The starting design is an antibody Fv set against a Roadblock/LAMTOR2 domain-containing protein. All structures and changes in binding described here are predictions, not measurements.

Target: MRETLIDFNDRLKRGVERVPGAVGGSLVGLDGIEIASYDTGEIDTAVMDAELASALSSALRSSNGMGAGRVQELILTSDGMTAVARTIGSEFFVCVLLRGDYSLGLARIEALRMGKEFEDSLI

Starting design: VH: QVQLQQSGPGLVKPSGTLSLTCAVSGASIEDYVIYSWVRQSPGRGLEWIGGIYGSGRANYSPSLKSRVTMSVDQPKNQFSLHLTSVTAADTAVYYCARSEGGFSYWGQGTLVTVSS VL: DIQLTQSPSSLSVSVGDRVTITCRASQAINKLLAWYQQKPGKAPKLLLYAVSRLASGVPSRFSGSGSGTDFTLTISSLQPEDFATYYCQHRNKYYFFGGGTKVEIK

Co-folded model of the target and the binder:
């Protein structure tokens, strides 16, 4: 495989496999369209990705209203799941979905790494 | 509504520089939105020349990269194309475009002829 | 470098016909694939993006599908305003266009 073409599904699979507690990962348009994904069979990434796109869009509007600049990262920690989303330019985000006994630090690092690789391919 | 209006000369001498400007109205040029130049000729069809973000970061078609520069003038809400060392092969209709999911907004087109 | 091959290069059809146009990529690509309609003397008009998502104001008779190397634009029942040339486009940080498919009146 040439360095100018990246298999986003495979990269997401490798990212999810590297992060303890990760159950899914996705590359998503801010319009909610899932470009690529991988999951362990525990979760429906398409549903989660659409909800995360909505939440991230709301965060982007709020940050702009506060004069805080463009949102780089959104983390939602709830009773049943934690999501780490990282923006990629104005068009996309990458996310990692976590359950159970997980490492937030490693998830954030992996989302950052994937985000940069996807940016280099798309932006 | 967002509109793109092109300006620039339609005749360029061989070995000269083709220069075009695209004025954006209805929205400000944004740091993360890509603004592109695309050309069309009977022999090559549609060909993407390059794209530039409002931040000034640019990507150029590998086949044209050595001869292409683009720039953004945010105060004037415009972006520009410069193509150097032109030949008859550069004769085409040139379009500017703005991307949202795809190229949703296009300029009116400018026929540029490279002739002595 | 990615090449997009459209087929057919042209076709002659009648109003009401179902039209299918294909776009084949030289290697497997992601879902960042768009379709454009162009009429003589006019700029291209975005029809579909992300393979199957309709652009604003585009009639539902247009649809798109595909993955990997093979992508399809379908017009379910051709209307008189649909005689035009159609282009596919893929992007990564570079943008690639297909050669076009001219849809003509029979």
């Amino acid at each position: 495989m040439r360095e100018t073409l990246i298999d986003f599904n495979d990269r997401l699979k490798r990212g999810v496999e590297r992060v303890p507690g990760a159950v899914g990962g996705s590359l998503v348009g801010l319009d909610g369209i899932e470009i690529a994904s991988y999951d362990t069979g525990e979760i429906d990434t398409a549903v989660m990705d659409a909800e995360l796109a909505s939440a991230l869009s709301s965060a982007l509007r709020s940050s702009n209203g506060m004069g805080a600049g463009r949102v780089q990262e959104l983390i939602l920690t709830s009773d049943g799941m934690t999501a780490v989303a990282r923006t990629i330019g104005s068009e996309f985000f990458v996310c990692v979905l976590l359950r159970g006994d997980y490492s937030l630090g490693l998830a954030r690092i992996e989302a950052l790494r994937m985000g940069k690789e996807f940016e280099d391919s798309l932006i | 509504q967002v509109q793109l209006q092109q300006s620039g000369p339609g005749l360029v001498k061989p070995s000269g520089t083709l220069s075009l400007t695209c004025a954006v109205s209805g929205a400000s040029i944004e740091d993360y939105v890509i603004y592109s130049w695309v050309r069309q000729s009977p022999g090559r069809g549609l060909e993407w020349i390059g794209g530039i973000y409002g931040s000034g970061r640019a990507n150029y078609s590998p086949s044209l990269k050595s001869r292409v520069t683009m720039s953004v003038d945010q105060p004037k809400n415009q972006f520009s194309l410069h193509l150097t060392s032109v030949t008859a092969a550069d004769t085409a209709v040139y379009y500017c475009a703005r991307s949202e999911g795809g190229f949703s907004y296009w300029g009116q087109g400018t026929l540029v002829t490279v002739s002595s | 470098d990615i090449q997009l091959t459209q087929s057919p290069s042209s076709l002659s059809v009648s109003v009401g016909d179902r039209v299918t146009i294909t776009c084949r990529a030289s290697q497997a690509i992601n879902k960042l694939l768009a379709w454009y309609q162009q009429k003589p003397g006019k700029a291209p008009k975005l029809l579909l993006y992300a393979v199957s998502r309709l652009a604003s104001g585009v009639p539902s008779r247009f649809s798109g599908s595909g993955s990997g190397t093979d992508f399809t634009l379908t017009i379910s029942s051709l209307q008189p305003e649909d005689f035009a040339t159609y282009y596919c486009q893929h992007r990564n940080k570079y943008y690639f266009f297909g050669g076009g498919t001219k849809v003509e009146i029979k």

H: and L: mark the binder's heavy and light chains, each numbered sequentially; unprefixed residues belong to the target. H:Tyr32 rests on Arg70, Gly89 and Ser90, while H:Tyr53, H:Arg57 and H:Asn59 gather around the terminal Ile123. L:Leu32 covers Ile35 and Phe92, and L:Arg91 forms a salt bridge with Glu91. Each round mutates the parent sequence, the best design so far.

Problem: How does H:Tyr32Trp + H:Val33Tyr + L:Tyr49Asn + L:Arg91Met affect predicted recognition of the target?

Solution: Predicted recognition suffers badly. No reliable pose emerges. Methionine cannot reproduce L:Arg91's salt bridge, and larger rings may crowd the Ser90 loop, but no single mutation can be blamed.

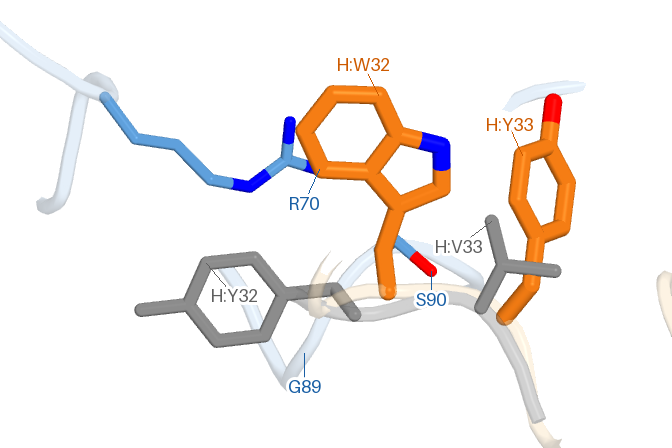
H:Tyr32Trp and H:Val33Tyr beside Arg70, Gly89 and Ser90, with old side chains gray, new ones orange and target residues blue. Throughout, dashed lines are the polar contacts of just the one model drawn; only those that persist from model to model count as bonds in the text.

Problem: Is H:Tyr32Arg predicted to outperform the parent sequence at binding?

Solution: Yes, and it becomes the parent sequence. Arginine keeps only the packing on Ser90, but H:Asp31 gains a backbone hydrogen bond to that residue, H:Ile34 packs against Glu91, and H:Tyr53 hydrogen-bonds to Glu91. The benefit probably comes through these neighbours.

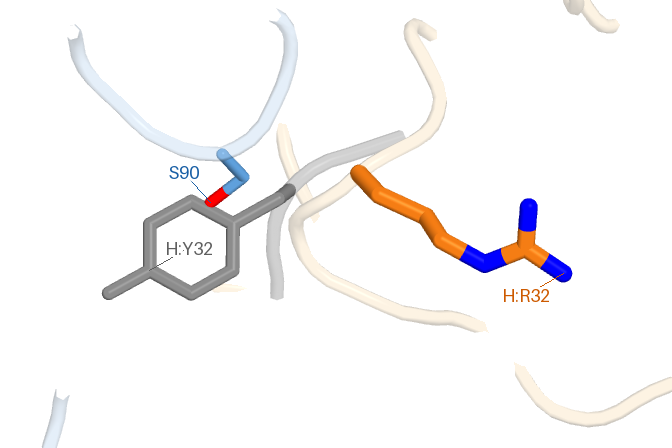
H:Tyr32Arg beside Ser90.

Problem: Does H:Ser99Arg weaken predicted binding?

Solution: Yes, severely. Serine has no stable contact, whereas arginine forms a salt bridge with Glu91. However, the binder shifts and loses all three contacts gained in the previous round. Even a second new bridge, from L:Arg53 to Asp31, apparently cannot compensate.

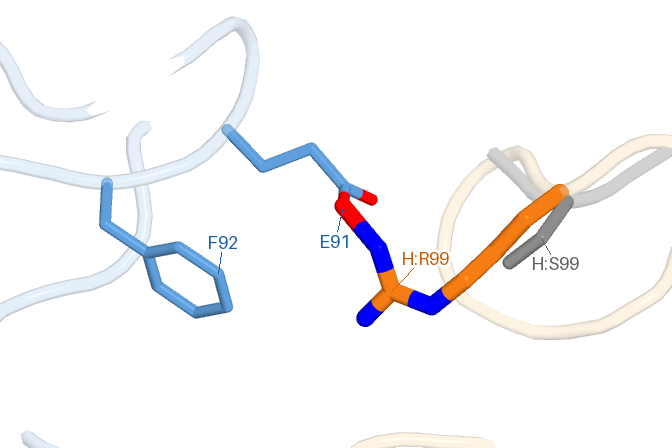
H:Ser99Arg near Glu91 and Phe92.

Problem: What does H:Ile34Phe + H:Tyr53Glu + H:Asn59Ser + L:Arg91Leu do to modelled recognition?

Solution: Modelled recognition deteriorates sharply. The variant has no dependable pose. Three of the replaced residues touched Glu91, and H:Asn59 bonded to the Ile123 backbone. Removing a positive charge and adding a negative one near Glu91 is plausibly harmful, though neither is tested alone.

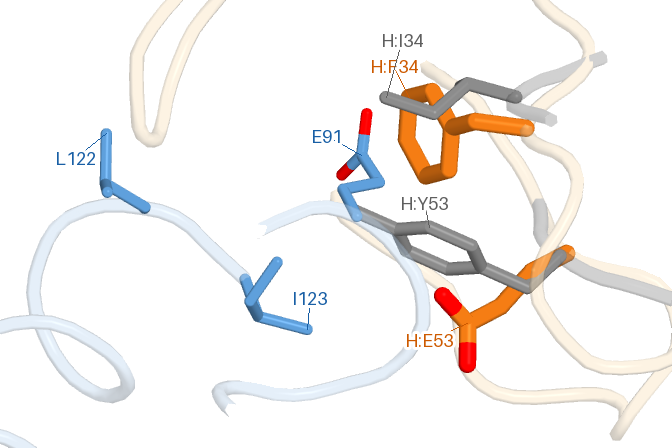
H:Tyr53Glu and H:Ile34Phe near Glu91, Leu122 and Ile123.

Problem: Is H:Arg32Tyr + H:Ile34Leu + H:Tyr53Leu + H:Gly101Phe expected to bind better than the parent sequence?

Solution: Yes, and all four mutations carry forward. In a shifted pose, the restored H:Tyr32 again covers Arg70, Gly89 and Ser90. H:Leu34 loses touch with Glu91, as does H:Leu53, which still packs on Ile123. Where glycine made no lasting contact, H:Phe101 lies against Leu30 and Asp31 and bonds through its backbone to Glu91.

Elsewhere, H:Arg57 gains salt bridges with Glu119 and Asp120, and H:Ser99 bonds to Glu91, while H:Asn59 lets go of Ile123. The added ring may help, but the credit belongs to the set.

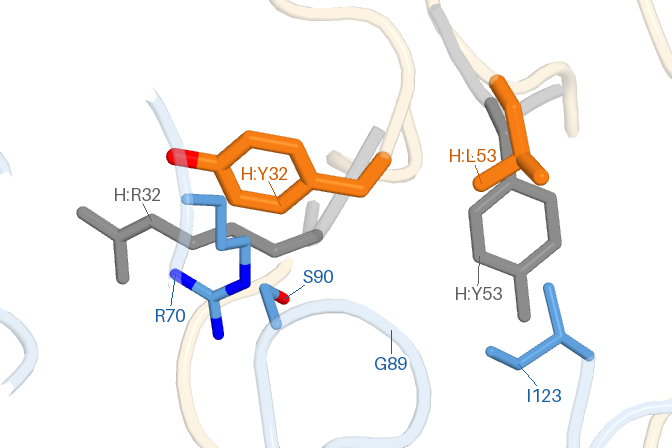
H:Arg32Tyr and H:Tyr53Leu with Arg70, Gly89, Ser90 and Ile123.

Problem: Does H:Arg57Gly reduce computed affinity?

Solution: Yes, greatly. Glycine cannot reach Glu119 or Asp120, so both salt bridges vanish, along with H:Tyr32's packing on Ser90 and H:Ser99's bond to Glu91. A long, positive side chain seems to suit this acidic end of the helix.

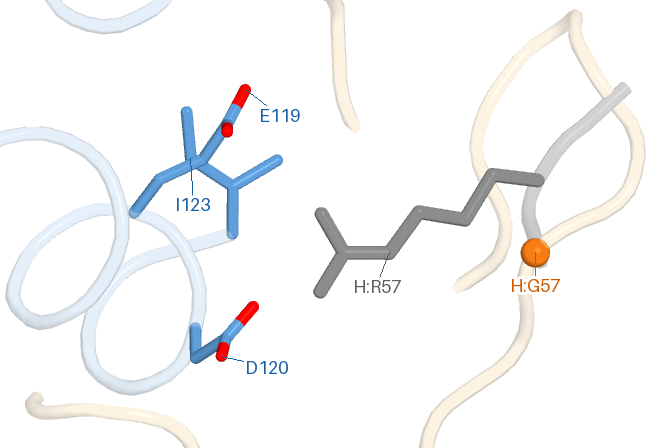
H:Arg57Gly near Glu119, Asp120 and Ile123.

Problem: How does predicted recognition respond to H:Leu53Gly?

Solution: It is predicted to suffer heavily. Leucine packed against Ile123, and without that side chain no convincing pose is found. Hydrophobic cover for Ile123 appears important.

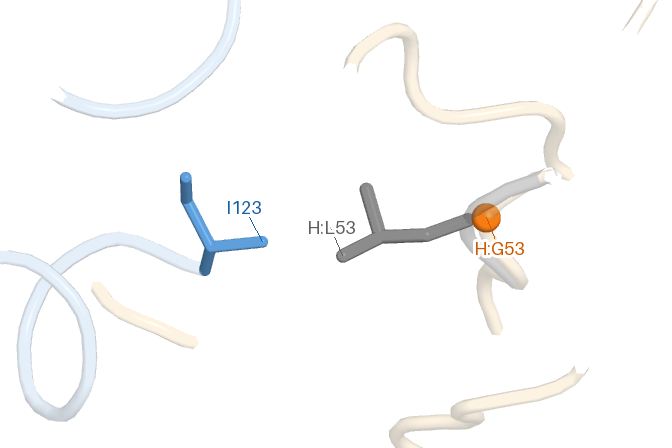
H:Leu53Gly beside Ile123.

Problem: Does H:Val33Phe beat the parent sequence in predicted binding?

Solution: No, it underperforms. Valine only grazed Ser90. Phenylalanine packs against it, but the adjacent H:Tyr32 loses Gly89, suggesting that the extra bulk disturbs a useful neighbour.

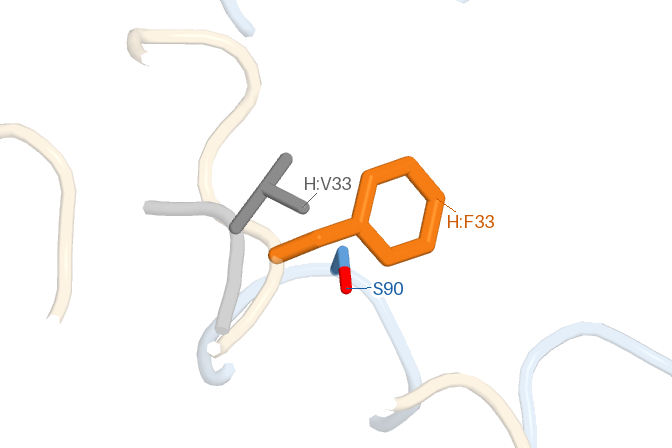
H:Val33Phe beside Ser90.

Problem: Does L:Leu32Met + L:Tyr49Glu + L:Asn92Lys + L:Lys93Tyr weaken modelled binding?

Solution: Yes, drastically. No trustworthy pose remains. The mutations alter the packing on Ile35 and Phe92, put an acid where tyrosine bonded to Asp31, and replace two residues along the Ser121 to Ile123 stretch. Their individual effects cannot be separated.

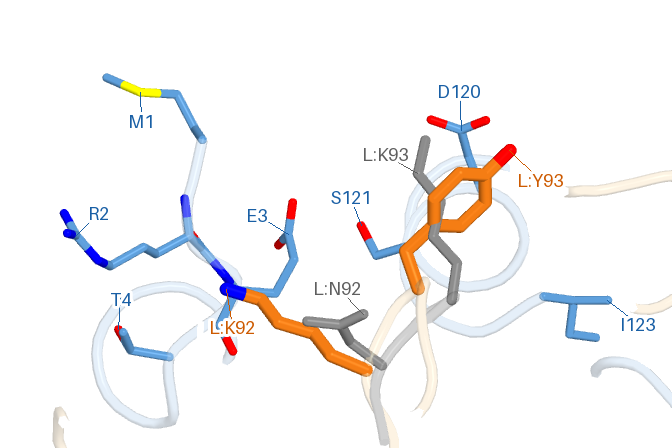
L:Lys93Tyr and L:Asn92Lys near Met1 through Thr4, Asp120, Ser121 and Ile123.

Problem: What is the predicted effect of H:Leu53Asp on recognition?

Solution: Predicted recognition falls steeply. Leucine's packing on Ile123 gives way to an uncertain pose. Aspartate is short and charged, so, like glycine, it probably fails to provide the nonpolar surface that leucine and tyrosine offer.

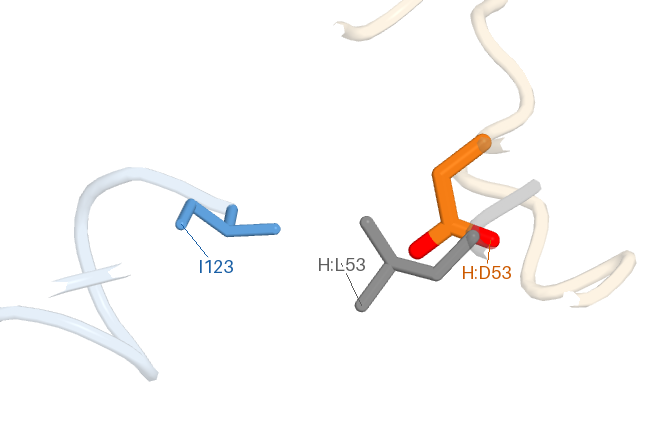
H:Leu53Asp beside Ile123.

Problem: Is L:Tyr49Asp computed to bind more strongly than the parent sequence?

Solution: No, it does worse. This framework tyrosine both packed against and hydrogen-bonded to Asp31. Aspartate instead brings two negative charges together, and their repulsion likely outweighs new packing by H:Phe101 on Gly29 and L:Arg53 on Asp31.

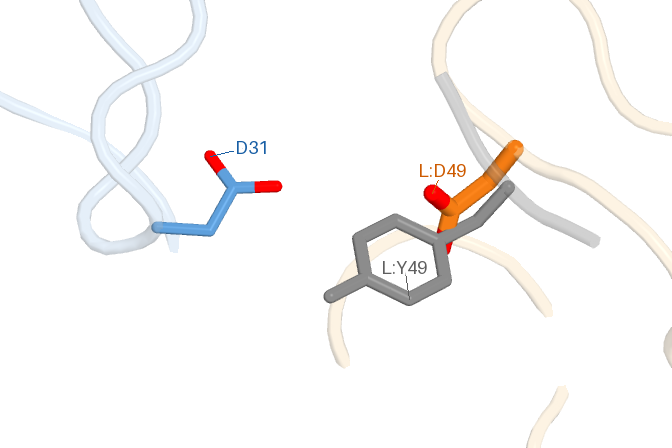
L:Tyr49Asp beside Asp31.

Problem: Is L:Leu32Glu expected to weaken binding?

Solution: Yes, by a wide margin. No credible pose is obtained. Leucine covered the hydrophobic strand residues Ile35 and Phe92, where burying a carboxylate would presumably be costly.

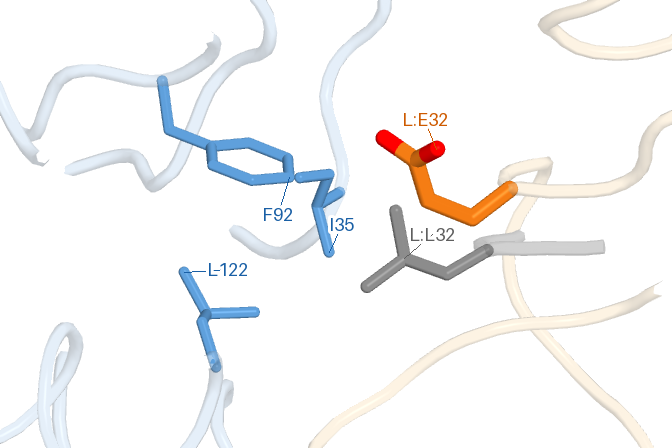
L:Leu32Glu near Ile35, Phe92 and Leu122.

Problem: How does L:Arg53Asn change modelled recognition?

Solution: Modelled recognition looks essentially the same, and the parent sequence stays. Asparagine keeps the packing on Ile33 but gives up arginine's salt bridge and hydrogen bond to Asp31. L:Ala50 also leaves Ile33, while L:Lys31 gains a bond to the Glu34 backbone. The bridge seems dispensable, or its loss is offset.

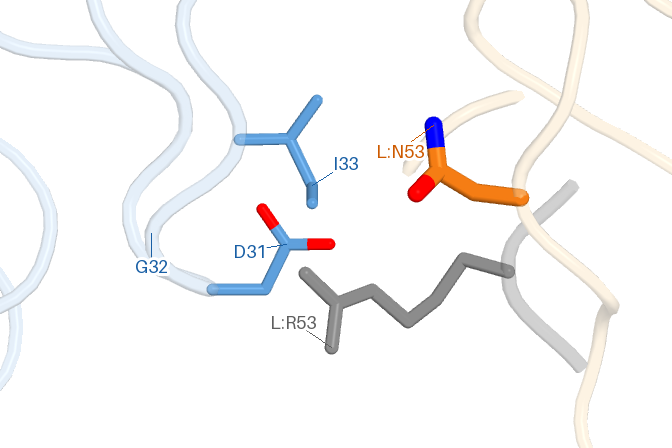
L:Arg53Asn near Asp31, Gly32 and Ile33.

Problem: Does H:Gly102Leu surpass the parent sequence in predicted binding?

Solution: No, it falls far short. Glycine just brushed Glu91, and with leucine the pose becomes unreliable. There may be no room for a side chain, or the CDR-H3 loop may need glycine's backbone freedom.

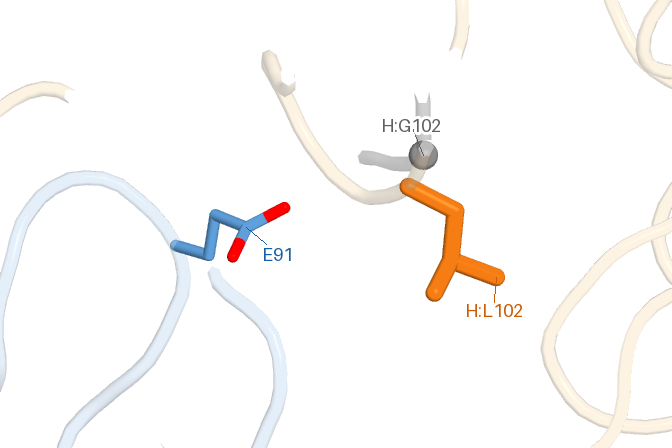
H:Gly102Leu beside Glu91.

Problem: Does L:Leu32Phe lower predicted affinity?

Solution: Yes, though the binder keeps a pose. Phenylalanine retains Ile35 and Phe92 and also reaches Leu122, and L:Lys31 bonds to the Glu34 backbone. Yet H:Arg57 loses its bridge to Glu119. Together with the glutamate result, this suggests that both size and hydrophobicity matter here.

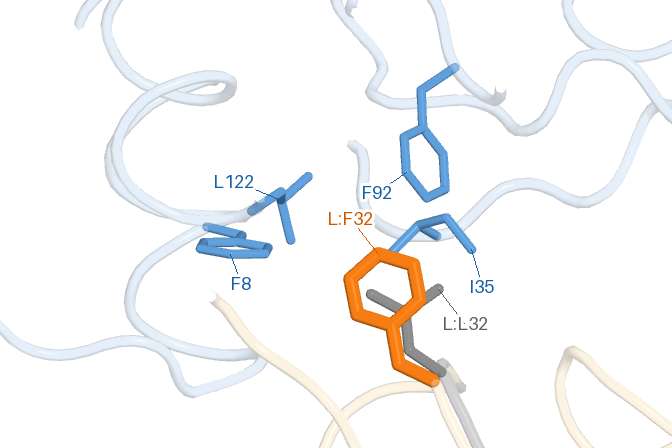
L:Leu32Phe among Phe8, Ile35, Phe92 and Leu122.

Problem: What effect does H:Phe103Ala have on predicted recognition?

Solution: Predicted recognition improves, and the mutation is kept. Neither side chain holds a contact with the target, so the effect is presumably indirect. H:Tyr32 gains a backbone bond with Ser90, H:Asn59 regains Ile123, and H:Phe101 trades Leu30 for Gly29. Bonds to Glu91 from H:Ser99 and H:Phe101 are lost, so the contacts alone do not explain the gain.

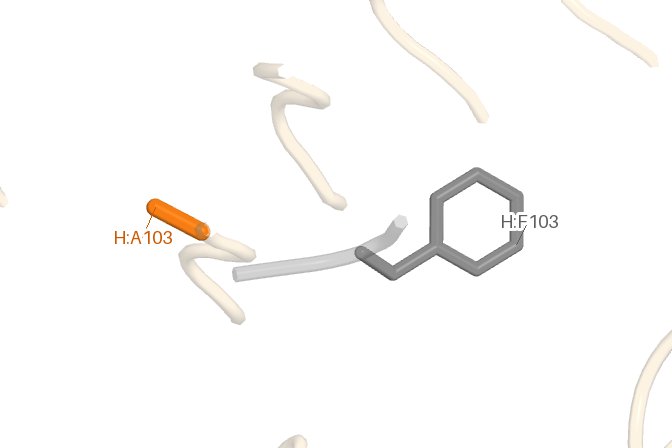
H:Phe103Ala, with no target residue near enough to be drawn.

The best design overall carries H:Ile34Leu + H:Tyr53Leu + H:Gly101Phe + H:Phe103Ala. It is predicted to bind far better than the starting design, with a confidently modelled interface.

Final design: VH: QVQLQQSGPGLVKPSGTLSLTCAVSGASIEDYVLYSWVRQSPGRGLEWIGGILGSGRANYSPSLKSRVTMSVDQPKNQFSLHLTSVTAADTAVYYCARSEFGASYWGQGTLVTVSS VL: DIQLTQSPSSLSVSVGDRVTITCRASQAINKLLAWYQQKPGKAPKLLLYAVSRLASGVPSRFSGSGSGTDFTLTISSLQPEDFATYYCQHRNKYYFFGGGTKVEIK

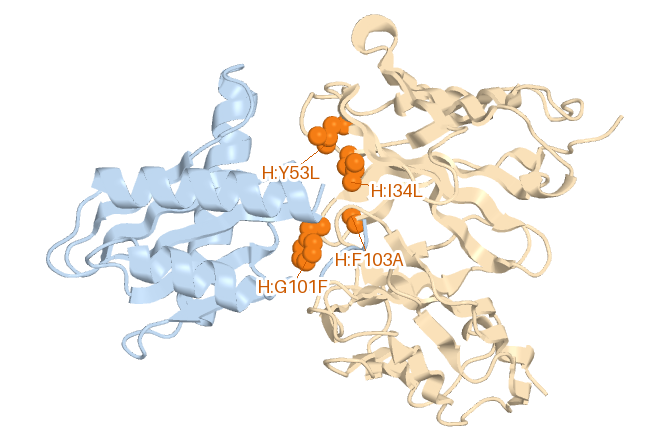
The final complex, with the target pale blue, the binder pale orange and side chains that differ from the start as orange spheres.

For this target, the predictions favor nonpolar side chains of fitting size on its hydrophobic patches: leucine at L:32 over Ile35 and Phe92, and leucine or a similarly hydrophobic residue at H:53 against Ile123. H:Phe101, never tested alone, ends up spanning Gly29, Asp31, Ile35, Glu91 and Phe92, while H:Tyr32 covers the Ser90 loop.

Around these sit polar partners. L:Tyr49 bonds to Asp31, L:Arg91 pairs with Glu91, and H:Asn59 and L:Lys93 bond to the backbone near the target's end. Arginine is favored at H:57, although in the final model it holds the Ile123 backbone rather than Glu119 and Asp120. L:53 tolerates asparagine.

The predictions favor keeping H:33, H:99, H:102 and H:103 small. They argue against acids facing Asp31 or the hydrophobic patches, and against adding a salt bridge or a larger ring at the expense of existing contacts.